The target is ribosome maturation factor RimM from Clostridia, possibly a single domain of it: MREYITIGKVLCPWGVKGQVKVEPLTDDITRYQKLKSIFVEEDSALKAYDVESVIFLKKRFVVLKLQGIDTVDSAESFRDRYIMVHRKDAVKLPEGHYFICDIIGMEVYNEEDGTLLGRIKDVMKTGANDVYVVELESGRELLIPAIREVVKSIDIENKKMAVKLMEGML

The starting design is an 85-residue minibinder: NKLSKKERRIIKKALMEELRGLYDVMLEEREREGEDDSEDEFLNKIKKKAKKGVKKLGLSPEIEKEIEDMIDFFVKVLFSGEPLQ

The two are predicted to dock like this:
């Protein structure tokens, strides 16, 4: 059972005082406005950081200042790391919405014939519709756009997703 | 002469990033200039501009067509499909 929800990925340092630029991995970035603390995985353990300030950039990115992270060099150590919150502290999602950590690892089936296509290994945040990435046995990647025309059902409890294949996904 | 599996993956990722950038720039210009084109017309302009950029790369006809097909796919699914979430 996953007790922590990934809410963003650190892209790079921002500014000179140790801030970090974050790509949100949630649909509603305003959730960051009330953020008090985050967790980051370090050497297979989670470390908590208090959030001192939040700045929003062009409704697409968030800049965080974390307590104790005060220089560009220390902010650089966060590059490419994921930030998380306790599941209890995660926003409640509207019906039909899902956390990315709950999507990763799902088995994907062809809706028409029920055959297993693979498992979701990654979610690509494009700033537009998301794309789920499934690695096939052949080594090719199946790209599943997160749109209603393609994703026909999601079963969180059983970790299954049914999709309608369309040209271009391979 | 076709793209390898690894090359296709790299190009798909790069195309999604480039198309989003192009979309953002052209949307801002569209709004600033008050254009009254339909969404389909707007997306077709994006496709045409992206394909024009690809033609400048001097690729083989087979690879060029493969990338142009990717452009058609990604413009559709990234910008016109009904979002799941």
């Amino acid at each position: 059972m996953r007790e922590y929800i990934t809410i963003g990925k650190v892209l790079c340092p921002w500014g000179v005082k140790g801030q970090v630029k974050v790509e949100p991995l949630t649909d509603d970035i305003t959730r960051y406005q009330k953020l008090k603390s985050i967790f980051v995985e370090e050497d297979s353990a989670l470390k908590a950081y208090d959030v001192e300030s939040v700045i929003f950039l062009k409704k697409r990115f968030v800049v965080l200042k974390l307590q104790g992270i005060d220089t560009v060099d220390s902010a650089e150590s966060f590059r490419d790391r994921y930030i998380m919150v306790h599941r209890k502290d995660a926003v409640k999602l509207p019906e039909g919405h899902y956390f990315i950590c709950d999507i990763i690892g799902m088995e994907v089936y062809n809706e028409e014939d029920g055959t297993l296509l693979g498992r979701i290994k990654d979610v690509m945040k494009t700033g537009a519709n998301d794309v789920y990435v499934v690695e096939l046995e052949s080594g090719r990647e199946l790209l599943i756009p997160a749109i209603r025309e393609v994703v026909k059902s999601i079963d969180i409890e059983n970790k299954k997703m049914a999709v309608k294949l369309m040209e271009g996904m391979l | 002469n076709k793209l390898s599996k690894k090359e296709r993956r790299i190009i798909k990722k790069a195309l999604m990033e480039e198309l989003r950038g192009l979309y953002d720039v052209m949307l801002e210009e569209r709004e600033r200039e008050g254009e009254d084109d339909s969404e389909d017309e707007f997306l077709n302009k994006i496709k045409k501009k992206a394909k024009k950029g690809v033609k400048k790369l001097g690729l083989s006809p087979e690879i060029e067509k493969e990338i142009e097909d990717m452009i058609d796919f990604f413009v559709k699914v990234l910008f016109s499909g009904e979002p799941l979430q």

The site includes the target's strand residues M124, Y132, L143 and P145, its loops at T126 to N129 and A146 to E149, and its end, G168 to L170. The binder meets it with helix 1, helix 3 and a tail ending at Q85. Every structure and effect described here is computed, and none is measured. Each variant makes its changes to the best binder so far, called the template, which at first is the starting design.

After F74R, L78M and P83M, is the binder predicted to attach better than before? No, far less well. In the template, F74 lies against target L143, L78 against target T126, and the backbone of P83 hydrogen-bonds to target R148. The variant has no reliable pose to inspect. A charge beside the nonpolar L143 may be costly, but the three effects cannot be separated.

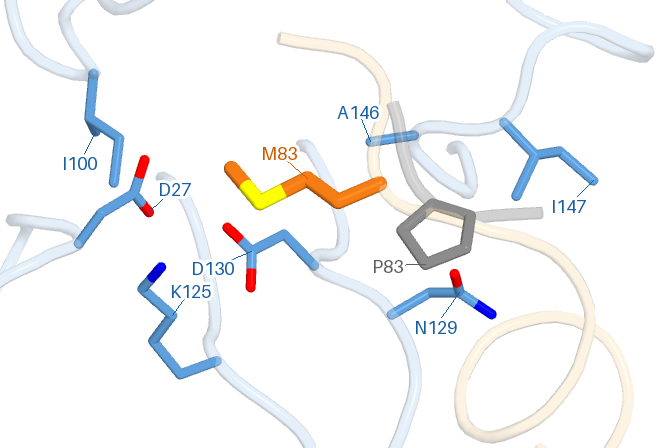
P83M near target N129, A146 and I147, with the old side chain gray, the new one orange and target residues blue. These views use one predicted model apiece and draw its polar contacts as dashes; the description keeps to bonds found in a majority of the models.

Would R8W, G81L and L84V hurt how the binder sticks? Yes, they are predicted to hurt. Binder R8 has no lasting contact, but G81 hydrogen-bonds through its backbone to target N129, and L84 nestles among target Y132, A146, I147 and V151. The shorter valine may fill that hollow poorly, though the variant's placement is too uncertain to tell.

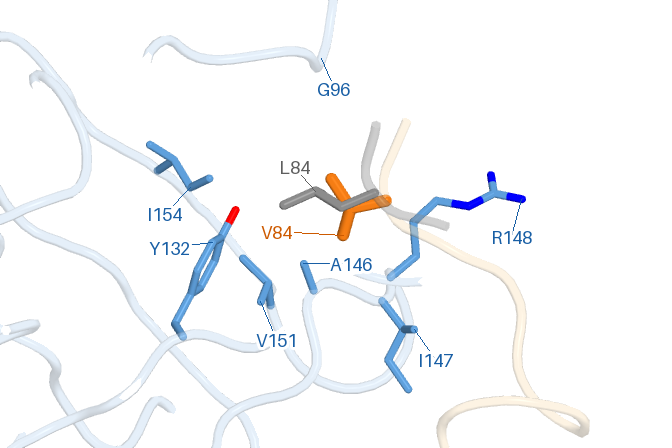
L84V among target Y132, A146, I147 and V151.

Do R20S, F73Y and L78S do anything to predicted binding? Yes, they weaken it. The template rests R20 on target G127, F73 on target G168 and M169, and L78 on target T126. No dependable pose emerges, but two small, polar serines plausibly cover less of the target than the side chains they replace.

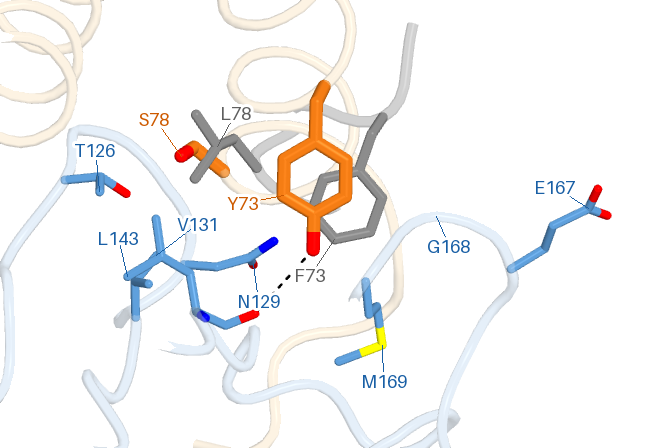
F73Y and L78S near target T126, L143, G168 and M169.

What consequence does L78Y have? Predicted binding becomes stronger. Where leucine touched target T126, this helix 3 tyrosine lies against target V131, L143 and P145 and hydrogen-bonds to the backbone of L143. The likely advantage is a broad ring for a nonpolar patch, tipped with a hydroxyl that can pair with exposed backbone. Binder V77 and G81 lose their hydrogen bonds to target N129, yet this variant becomes the template.

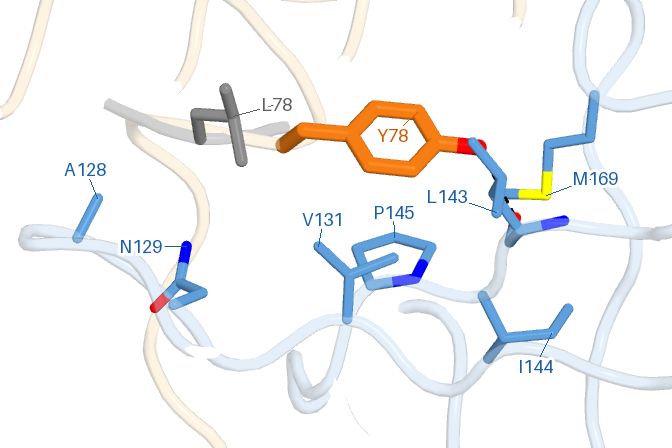
L78Y beside target N129, V131, L143 and P145.

Would the Y78G variant outcompete the template? No, it is predicted to lose by a wide margin, and it finds no convincing pose. Glycine removes the ring covering target V131, L143 and P145 along with the hydroxyl, and it tends to destabilize helices. As a lone change, it shows how much the prediction depends on this position.

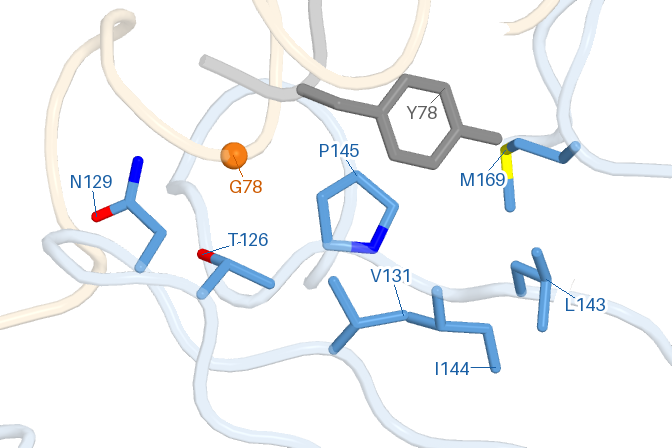
Y78G beside target V131, L143 and P145.

With K13S, R20W and F79L, is the binder expected to attach better? Yes, and all three are carried forward. On helix 1, R20 touched target M124 and T126, and W20 extends that contact to target V131 and L143. Meanwhile, S13 gives up a salt bridge to target E141, and L79 only grazes target A128, where F79 sat firmly. The large indole on a nonpolar surface is the likeliest source of the gain, although it is not tested alone.

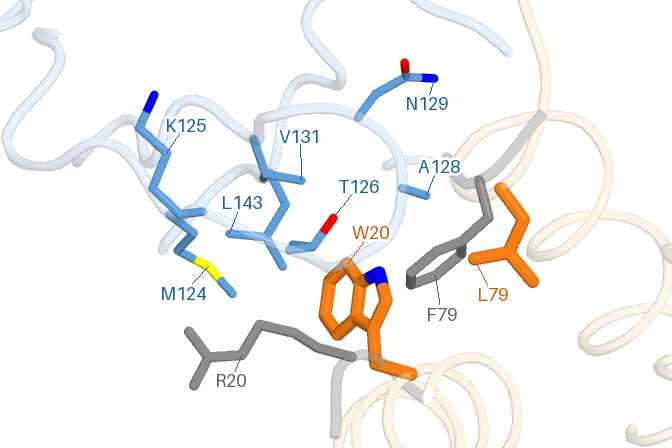
R20W and F79L with target M124, T126, A128, V131 and L143.

Would V77Q, Y78E and Q85R hurt binding? Yes, the predicted damage is severe, and no trustworthy pose remains. In the template, V77 contacts target P145 and M166, Y78 covers target L143 and P145, and Q85 just brushes target G96. An amide and a carboxylate probably suit this nonpolar patch badly, since both are costly to take out of water.

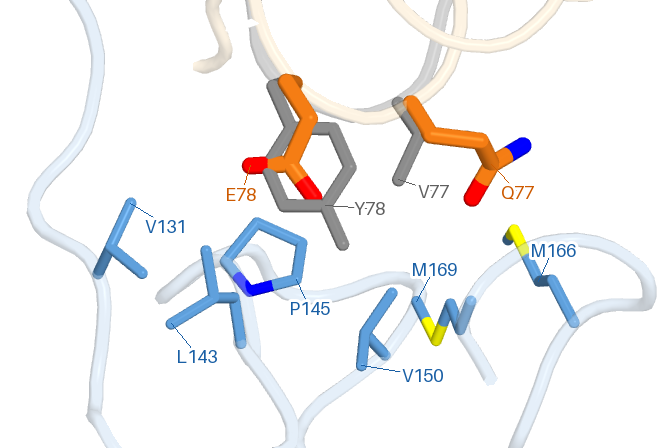
Y78E and V77Q, laid onto the template's pose, near target L143, P145 and M166.

Do E35L and S80G do anything to binding? Yes, they strengthen it in the prediction, and both join the template. Binder position 35, in a loop, makes no steady contact in either form. Position 80, just past helix 3, keeps its backbone hydrogen bond to target N129. Binder L79 settles onto target A128, while L84 leaves target Y132. Glycine may ease the turn into the tail, but these contacts do not clearly explain the gain.

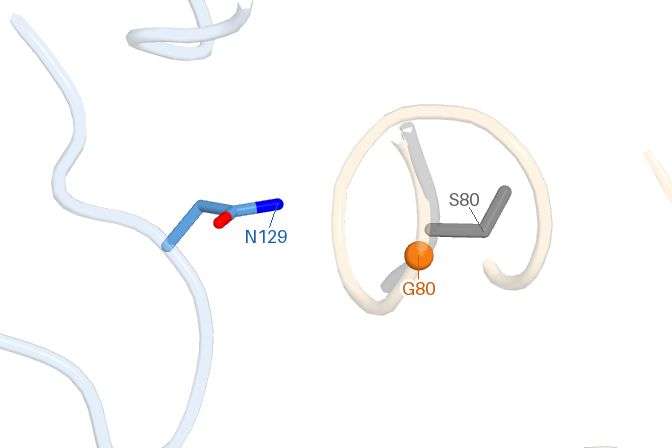
S80G next to target N129.

What follows from M16L, E39Q and E64Q? Computed binding becomes stronger, so this variant is the new template. On helix 1, M16 hardly reached target L143, whereas L16 packs against target L170, a natural nonpolar pairing. Binder V77 and Y78 also gain backbone hydrogen bonds to target N129. Positions 39 and 64, on helices 2 and 3, have no steady target contact, but removing two negative charges could still contribute.

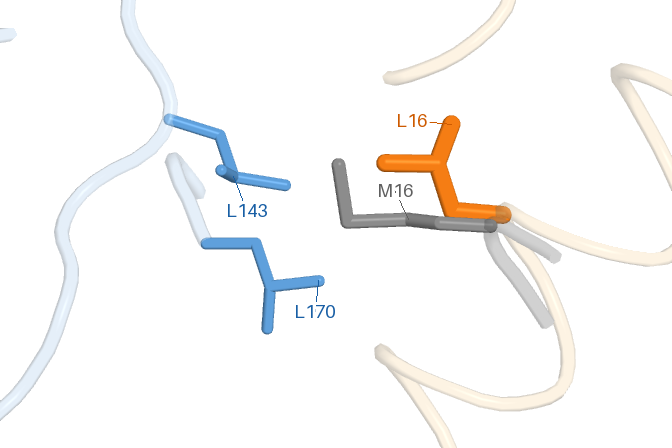
M16L near target L143 and L170.

Would the G80T variant outcompete the template? No, it is expected to fall far behind. Binder G80 offers its backbone to target N129, and with threonine the complex can no longer be placed with confidence. A branched side chain may crowd this turn or resist the backbone shape it needs.

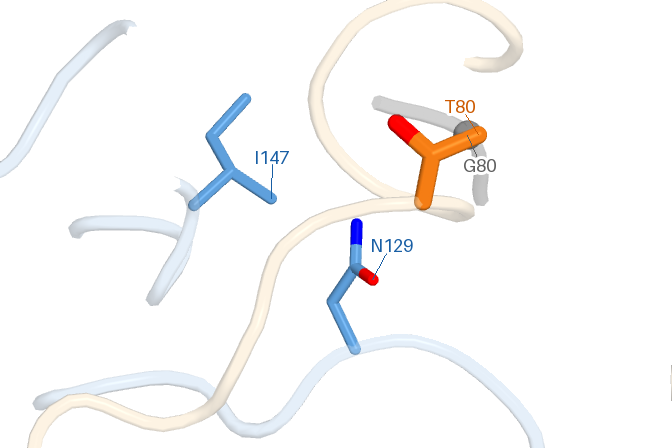
G80T, laid onto the template's pose, near target N129 and I147.

After V77A, Y78H and E82D, does the binder attach better in the prediction? No, much less well, with no reliable pose. Each change shortens a side chain in contact: V77 meets target P145, I147 and M166, Y78 reaches the backbone of target L143 and L170, and E82 forms a salt bridge with target R148. Histidine keeps a ring and aspartate keeps the charge, so lost reach is a plausible shared cause.

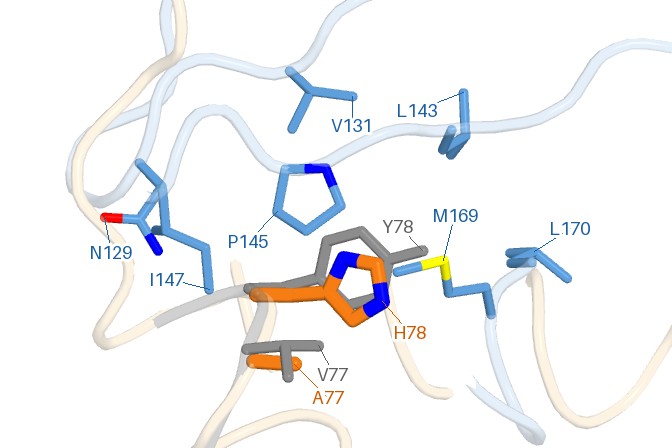
Y78H and V77A, laid onto the template's pose, near target L143, P145, I147 and L170.

Would R9K, K12M and P83F hurt how the binder sticks? Yes, they are predicted to hurt badly. On helix 1, K9 remains a positive charge near target R140, and M12 adds target G168 to the L170 contact that lysine made. In the tail, F83 leans on target A128 and N129, where proline touched only lightly. However, binder Y78 loses its hydrogen bonds to N129, and L84 leaves target Y132. Perhaps proline's stiffness helped position the tail, and the added contacts cannot make up for it.

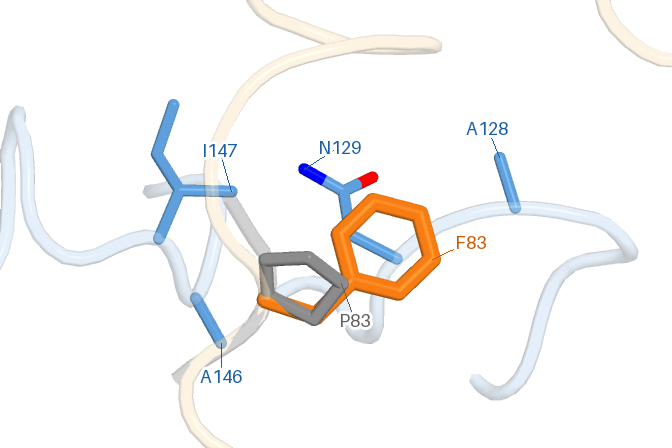
P83F near target A128, N129, A146 and I147.

Do Y23R, Y78G and E82L do anything to predicted binding? Yes, they weaken it greatly and leave the pose uncertain. They remove the helix 1 ring lying on target G127 and A128, the ring on target L143 and P145, and the charge paired with target R148. Y78G was very damaging alone, so this says little about the other two.

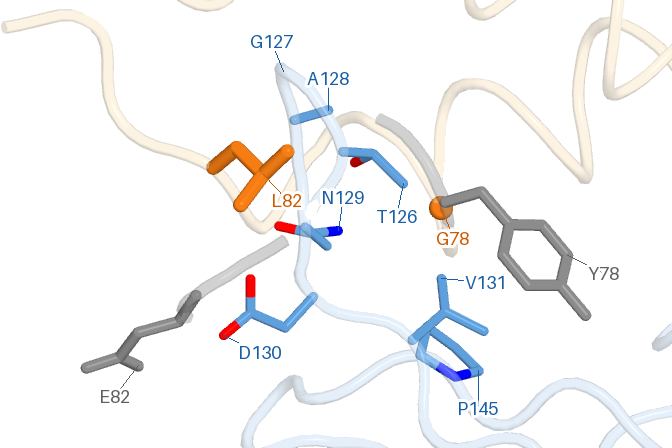
Y78G and E82L, laid onto the template's pose, near target N129, V131 and P145.

What consequence do S13K, Y23D and G80A have? Modelled binding becomes much weaker. Binder K13 regains its salt bridge to target E141, but D23 only skims target G127 and A128, where tyrosine lay, and A80 lacks glycine's hydrogen bond to target N129. Binder L16 also loses target L170. The restored charge pair does not rescue the variant, and either the missing ring or a disturbed turn could explain the drop.

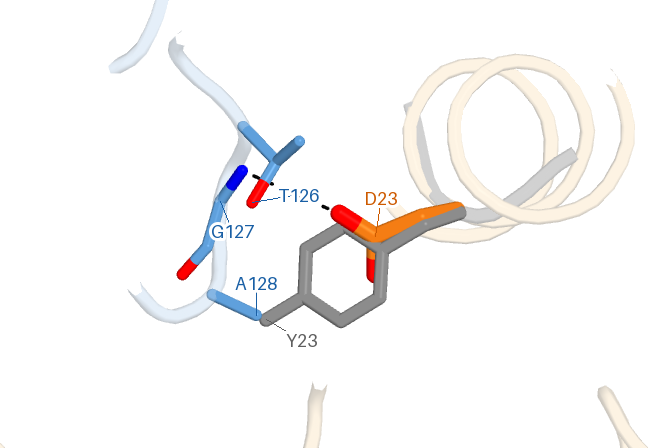
Y23D, with the old binder laid onto the new pose, near target T126, G127 and A128.

Would the K76R variant outcompete the template? Plausibly not, as they look evenly matched in the prediction. On helix 3, lysine barely reaches target E149 and M166, while arginine forms a salt bridge with E149. Binder Y78 loses a backbone hydrogen bond to target N129, which may offset it, and charge pairs often add little when exposed to water. The template keeps K76.

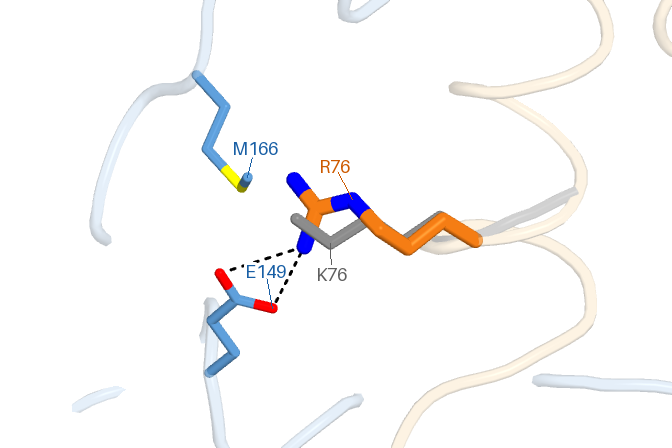
K76R near target E149 and M166.

With L84F, is the binder predicted to attach better? No, about as before. Phenylalanine keeps leucine's contacts with target A146 and V151 and trades target Y132 for Y98, I147 and I154. The backbone hydrogen bonds to target A146 and R148 persist. This hollow seems to accept either large nonpolar side chain, and the template keeps L84.

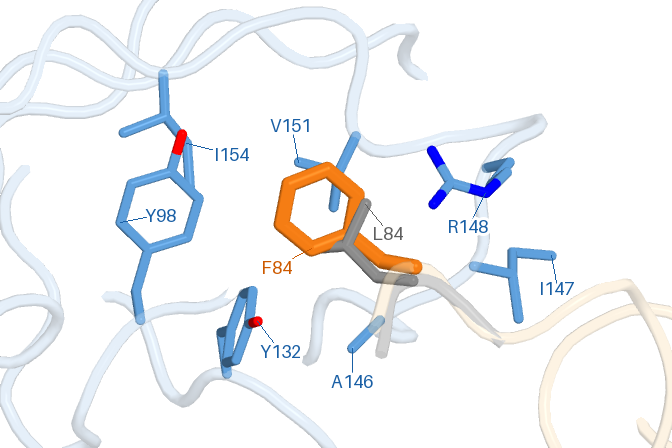
L84F among target Y98, Y132, A146, V151 and I154.

The best design overall carries K13S, M16L, R20W, E35L, E39Q, E64Q, L78Y, F79L and S80G. Its modelled interface is confident, and its predicted binding is far better than that of the starting design.

Its sequence is: NKLSKKERRIIKSALLEELWGLYDVMLEEREREGLDDSQDEFLNKIKKKAKKGVKKLGLSPEIQKEIEDMIDFFVKVYLGGEPLQ

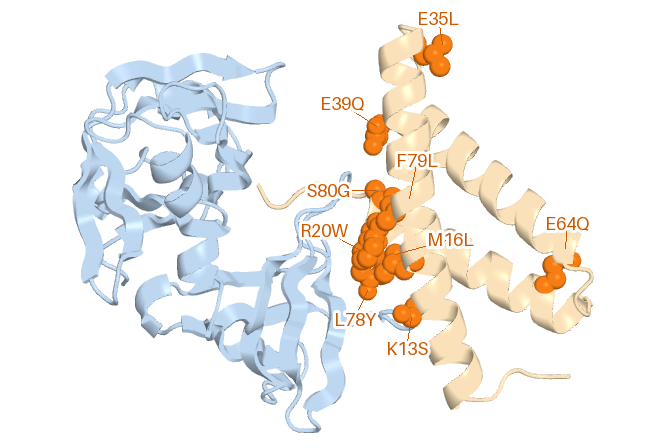
The final complex, with the target pale blue, the binder pale orange and side chains that differ from the start as orange spheres.

For this target, the predictions favor broad nonpolar coverage edged with backbone hydrogen bonds. The clearest preference is tyrosine at binder position 78, covering target L143 and P145 and bonding to the backbone nearby. Around it, the favored design places W20 on target M124 and T126, Y23 on target G127 and A128, L16 on target L170, F73 on target M166 to M169, and V77 on target P145 and I147. These nonpolar and aromatic choices are less certain individually, because they are only ever changed in groups.

In the tail, the predictions favor glycine at 80 beside target N129, glutamate at 82 facing target R148, proline at 83, and leucine or phenylalanine at 84 against target A146 and V151. Of these, only positions 80 and 84 are tested alone.

The predictions argue against glycine at 78 and threonine at 80 and, more tentatively, against small or charged replacements for the residues covering the nonpolar surface. An extra salt bridge, such as one to target E149, is not in itself a reason to expect tighter binding.